User: The target is a helix-turn-helix transcriptional regulator from Paenibacillus: MNQHSGEIITVPEMARRMKIRKQAAYDMVEEPGFPIYNIGGSRGKRVLWPEPLEWLKENKPGAI

The starting binder is a nanobody: QVQLQESGGGLVQPGGSLRLSCAASGFTISSSIMSWVRQAPGEGREWVSVILDNGAFRYYVDSVKGRFTIARDNVKNTLYLLMDSLKSDDTAVYYCAKLGPSRYTPGKTYWGQGTQVTVSS

Predicted complex (target, then binder):
């Protein structure tokens, strides 16, 4: 069975899960290639948890 | 021309089930990131579920995990939302949405017209 399931969360919630400050999370989602998603309009930015952890392993080894 | 047409909404009692459909034209859903978004009266839009373009990765907002299932039929070019154990808090207009051409490139999000789901006794 190769089904993958996860959670849609906000940038502040990502910060809480990663135990980093909110500003650090907002800086991180603006990095080139970060898997950020937008459903349109203001405040539409979301992450698909735990995609950011995999991104960090590939792009920032040792950061977590 | 990208078009999305939702259907399958209605009035249902708490604990009931519905299947929403989203017929897509002008593009192939199997090459797109597809999602369901809902908007309750007086509230902002809430991203409910996402299926990635490879189809093996599905994501849900915490309030619907275990109750809702996103699925697609590539032959019919149709996206589904299977909703079980419906609660009054699920009452909303549900929209089908197509995100841009890739998950990392900002692009135009296309929306359907929405289908009303009402959960009340």
């Amino acid at each position: 069975m190769n089904q993958h399931s996860g959670e849609i969360i906000t940038v502040p919630e990502m910060a809480r899960r990663m135990k980093i400050r909110k500003q650090a999370a907002y800086d991180m989602v603006e990095e080139p290639g970060f898997p950020i998603y937008n459903i349109g309009g203001s405040r539409g930015k979301r992450v698909l948890w735990p995609e950011p952890l995999e991104w960090l392993k590939e792009n920032k080894p040792g950061a977590i | 021309q990208v078009q999305l047409q939702e259907s399958g909404g209605g009035l249902v009692q708490p604990g009931g089930s519905l299947r929403l459909s989203c017929a897509a034209s002008g593009f192939t859903i199997s090459s797109s990131i597809m999602s369901w978004v809902r908007q309750a009266p007086g509230e902002g839009r809430e991203w409910v579920s996402v299926i990635l373009d490879n189809g093996a990765f599905r994501y849900y907002v915490d309030s619907v995990k275990g109750r809702f299932t996103i699925a697609r039929d590539n032959v019919k070019n149709t996206l589904y939302l299977l909703m079980d154990s419906l609660k009054s808090d699920d009452t909303a207009v549900y929209y089908c949405a197509k995100l841009g051409p890739s998950r990392y490139t900002p692009g135009k999000t296309y929306w359907g017209q929405g289908t009303q789901v009402t959960v009340s006794s």

How does it sit on the target?

Model: Its CDR2 region runs along a target strand, with backbone hydrogen bonds from binder Ala56, Arg58 and Tyr60 to target His4, Gly6 and Ile8. Binder Trp47, Val50 and Tyr59 gather around target Leu48. In CDR3, Arg103 forms a salt bridge with target Glu51, and Tyr104 rests on target Gly33 and Pro35. Numbering is sequential along each chain, not by an antibody scheme.

All structures and binding outcomes here are computed, not measured.

User: The first step is L52R/A56G/Y104T/P106V. Is predicted binding better, worse or the same?

Model: Far better, so this becomes the incumbent, the design that later edits build on. Binder Leu52 only grazes the target, whereas Arg52 makes a salt bridge with target Glu51 and a hydrogen bond to target Tyr37. Binder Tyr59 also gains a hydrogen bond to that glutamate, while Arg103 loses its bridge. Among the other edited residues, Gly56 drops the backbone bond to target His4, Thr104 gives up the tyrosine's packing, and Val106, like the proline, has no lasting contact. The new charge pair plausibly helps, but this step cannot apportion credit.

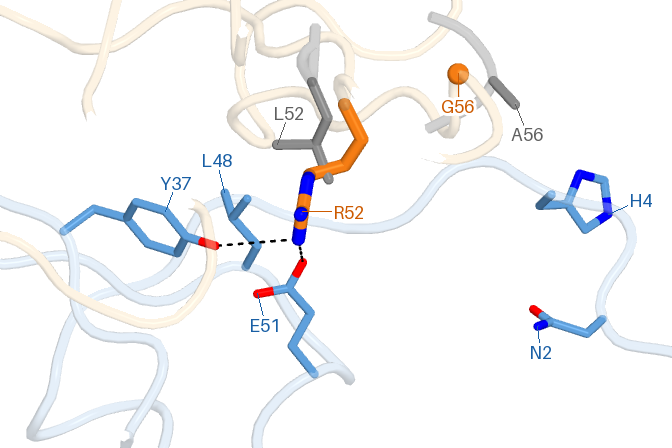
L52R and A56G near target His4, Tyr37 and Glu51, with old side chains gray, new ones orange and target residues blue. In every panel, a dashed line is a polar contact in that particular model; the text goes by what most predictions agree on, which may be fewer bonds.

User: How do you rate V50F/R58Q/Y59K/T105I?

Model: Very harmful, by prediction. In the incumbent, Val50 and Tyr59 cover target Ile8 and Leu48, Arg58 bonds to the target backbone, and Thr105 touches target Ile36. The variant cannot be placed reliably. Adding bulk and charge over a hydrophobic patch may be the cause.

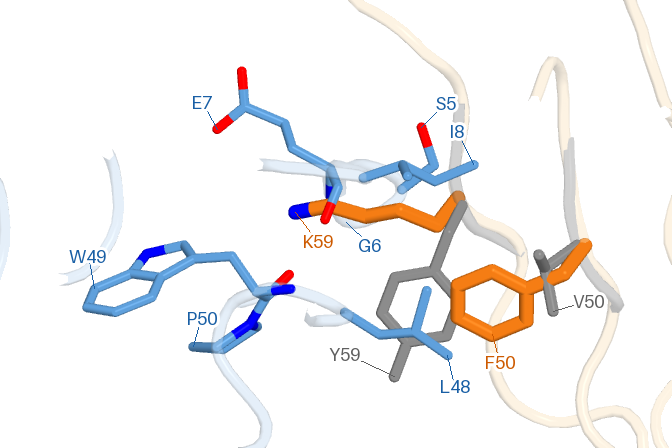
Y59K and V50F, overlaid on the incumbent's pose, near target Gly6, Ile8 and Leu48.

User: Rank R58F/Y59H/T104S/T105S against the incumbent: which is expected to bind more strongly?

Model: The incumbent, by a wide predicted margin. No dependable complex emerges for the variant. Histidine may lack the reach of binder Tyr59 toward target Glu51, and each serine removes a methyl group near target Ile36, but these effects cannot be separated.

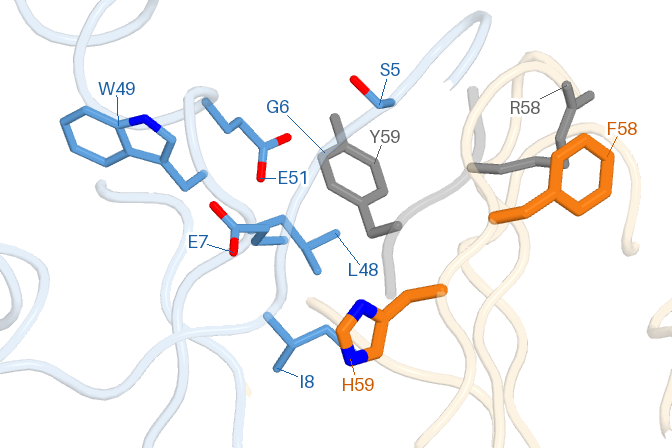
Y59H and R58F beside target Gly6, Ile8, Leu48 and Glu51.

User: Does modelled binding survive R58M intact?

Model: Yes, it is predicted to be about the same, and the incumbent stays. Binder Met58 keeps arginine's hydrogen bond to target Gly6. That bond joins two backbones, which probably explains why the positive charge is dispensable.

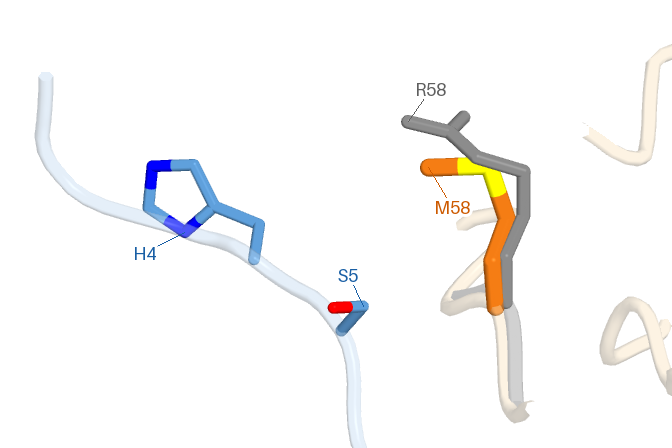
R58M next to target His4 and Ser5.

User: Is F57T better, worse or the same?

Model: About the same in the predictions, so it is not kept. Binder Phe57 lies against target His4, Ser5 and Gly6, while threonine merely brushes the histidine. The ring's packing apparently contributes little.

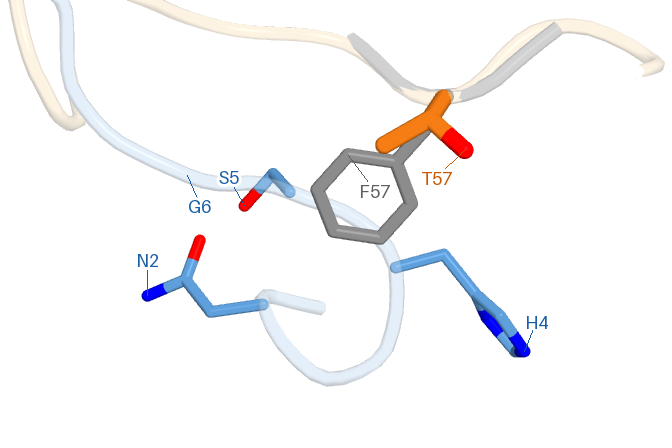
F57T with target His4, Ser5 and Gly6.

User: Rate V50L as a change to the binder.

Model: Most likely very harmful. Binder Val50, in CDR2, fits against target Ile8 and Leu48, and with leucine there is no convincing docked arrangement. Leucine is also hydrophobic, but it is longer and branches farther from the backbone, suggesting a tight space where shape matters.

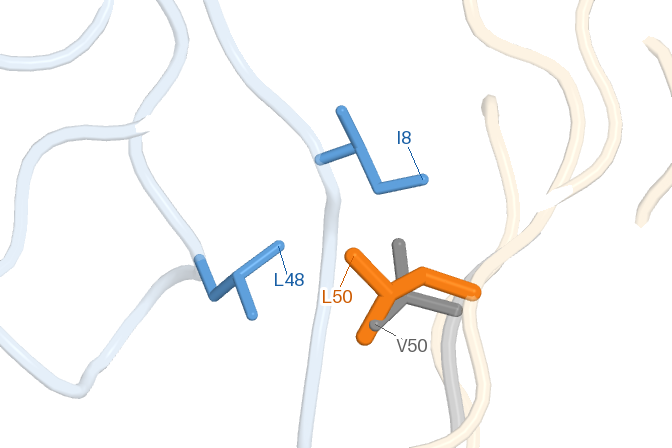
V50L facing target Ile8 and Leu48.

User: Which ranks higher, R52L/G56A/F57I/R58E or the incumbent?

Model: The incumbent is predicted to bind far more strongly. The variant removes the arginine that engages target Glu51 and Tyr37, restores binder Ala56, replaces the ring beside target His4 and reverses the charge at binder position 58. Its placement is uncertain, so the missing salt bridge is only a suspect.

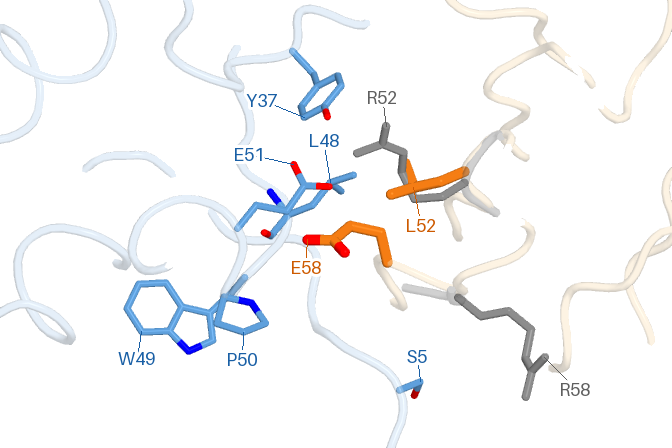
R58E and R52L, overlaid on the incumbent's pose, near target Ser5, Tyr37 and Glu51.

User: Does the interface come through Y59R intact?

Model: No, predicted binding weakens sharply. Binder Tyr59 spreads across target Gly6, Glu7, Ile8 and Leu48 and hydrogen-bonds to target Glu51. Arginine might seem suited to those glutamates, yet it yields no trustworthy complex. The site probably needs an aromatic ring over its nonpolar surface.

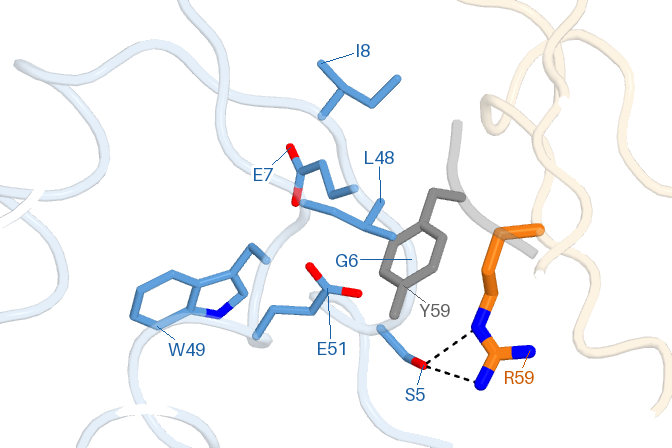
Y59R among target Glu7, Ile8, Leu48 and Glu51.

User: Is R52H/F57Y/S102M/R103L better, worse or level with the incumbent?

Model: Far worse, as modelled. The variant has no clear placement. Binder Ser102 and Arg103 touch the target only lightly in the incumbent, and Tyr57 preserves an aromatic ring. Suspicion therefore falls on binder His52, shorter than arginine and mostly uncharged, as a poor partner for target Glu51, though the other edits may contribute.

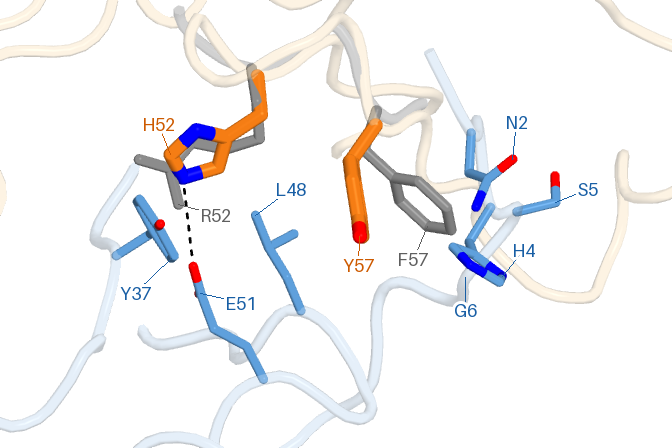
F57Y and R52H with target His4, Ser5, Tyr37 and Glu51.

User: What is your rating of R52N?

Model: Strongly harmful to predicted binding. Replacing binder Arg52 alone is enough to leave the complex ill-defined. Asparagine can form hydrogen bonds, but it lacks the charge for a salt bridge with target Glu51, and probably the reach too.

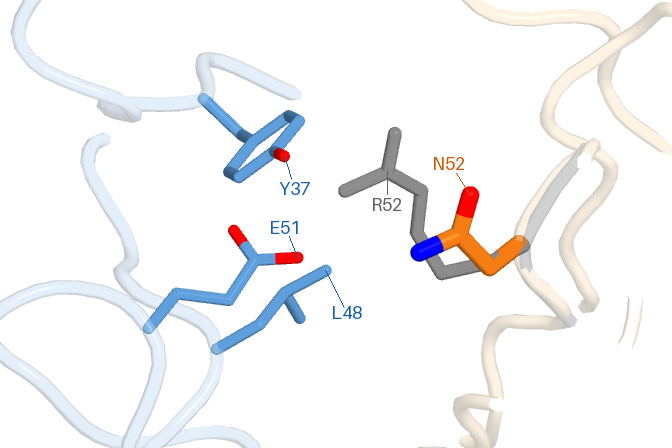
R52N, overlaid on the incumbent's pose, near target Tyr37, Leu48 and Glu51.

User: How does R52L/G56A/R58Q/L99I rank against the incumbent?

Model: The incumbent is expected to bind much more strongly. Binder Leu52 only skims target Leu48 and Glu51, losing both of arginine's polar interactions. Binder Tyr59 also loses its hydrogen bond, and Phe57 its contact with target Ser5. Binder Gln58 retains the backbone bond, while positions 56 and 99 have no steady contact before or after. This again fits a need for arginine at 52, without isolating it.

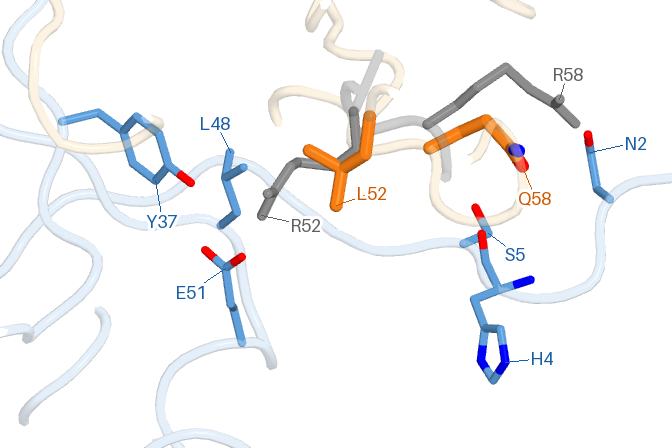
R58Q and R52L alongside target His4, Tyr37, Leu48 and Glu51.

User: Does predicted binding hold up under F57N?

Model: Yes, it comes out about the same, and the incumbent stands. Like threonine, asparagine trades the ring's packing for a glancing touch on target His4. The hydrogen bond from binder Tyr59 to target Glu51 also disappears, which suggests that the tyrosine matters more for its packing than for that bond.

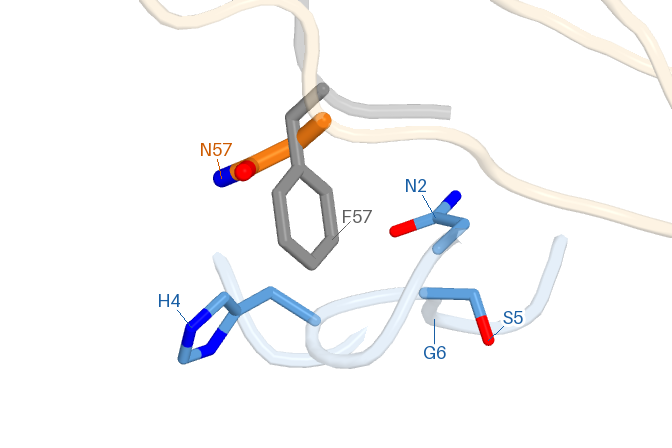
F57N close to target His4, Ser5 and Gly6.

User: And V50F: better, worse or the same?

Model: Predicted to be far worse. A large ring replaces the compact valine against target Ile8 and Leu48, and the binder finds no reliable position. As with leucine, crowding is the likely explanation.

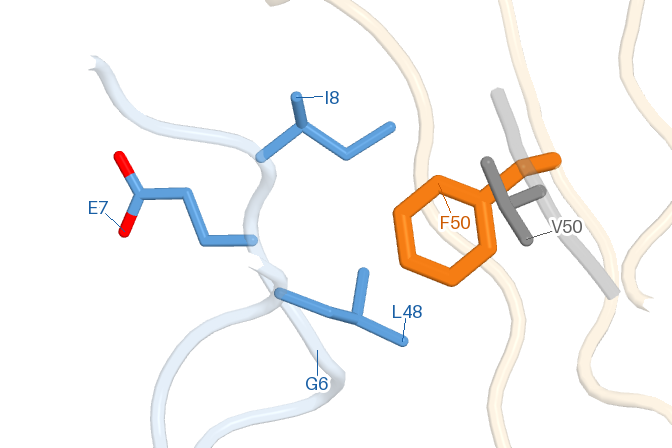
V50F by target Gly6, Glu7, Ile8 and Leu48.

User: Rate T105D as a modification.

Model: Beneficial, according to the predictions, and it is carried into the new incumbent. In CDR3, Thr105 leans on target Ile36, whereas Asp105 has no persistent target contact. Elsewhere, binder Tyr59 gains packing on target Trp49, and binder Arg52 loses its hydrogen bond to target Tyr37. The binder may settle a little differently, but the contacts do not clearly explain the gain.

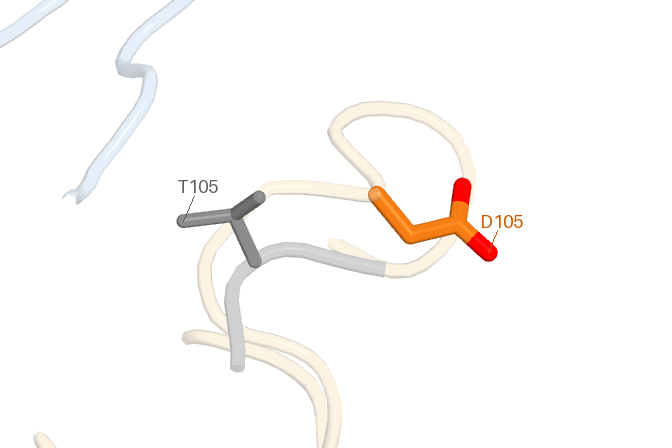
T105D, with the old binder overlaid on the new pose and no target residue near enough to draw.

User: Rank R58N against this incumbent.

Model: The incumbent is predicted to bind more strongly. Binder Asn58 keeps the backbone bond to target Gly6 and even adds one to target His4, so the contacts do not account for the loss. One possibility is that arginine and methionine both suit an extended strand better than asparagine does.

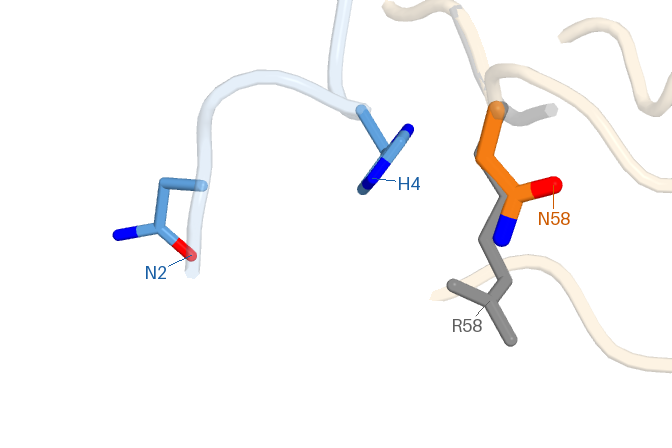
R58N near target Asn2 and His4.

User: Does modelled binding survive R52Q?

Model: No, it is predicted to weaken greatly. Binder Arg52 pairs with target Glu51, and the glutamine variant cannot be docked with confidence. Glutamine is longer than asparagine but also neutral, so polarity alone seems unable to replace arginine's charge and reach.

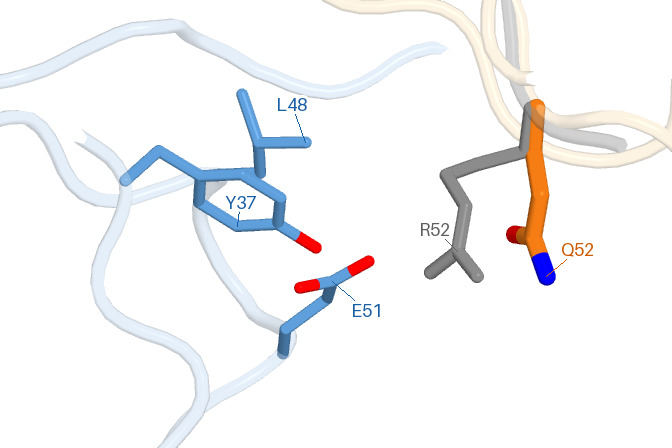
R52Q, overlaid on the incumbent's pose, beside target Tyr37, Leu48 and Glu51.

User: Which design is best overall?

Model: The one carrying L52R/A56G/Y104T/T105D/P106V. It is predicted to bind far better than the start, with moderate confidence in the modelled interface.

Its sequence is: QVQLQESGGGLVQPGGSLRLSCAASGFTISSSIMSWVRQAPGEGREWVSVIRDNGGFRYYVDSVKGRFTIARDNVKNTLYLLMDSLKSDDTAVYYCAKLGPSRTDVGKTYWGQGTQVTVSS

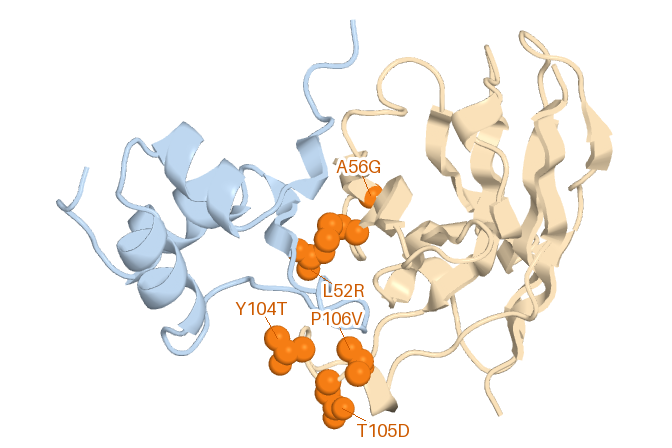
The final complex, with the target pale blue, the binder pale orange and side chains that differ from the start as orange spheres.

User: What does this target want from a binder?

Model: The predictions favor backbone pairing from binder positions 58 and 60 to target Gly6 and Ile8, close cover of target Ile8 and Leu48, and a positive partner for target Glu51. On the binder, that means a compact valine at 50, an aromatic tyrosine at 59 and a long, charged arginine at 52. Framework Trp47 packs on the same hydrophobic patch, though no edit tests it.

Binder position 57 tolerates smaller polar residues, and 58 accepts methionine but fares worse with asparagine. In CDR3, aspartate is favored over threonine at 105, for unclear reasons. Above all, the predictions argue against larger side chains at 50, shorter neutral ones at 52, and trading the ring at 59 for a positive charge.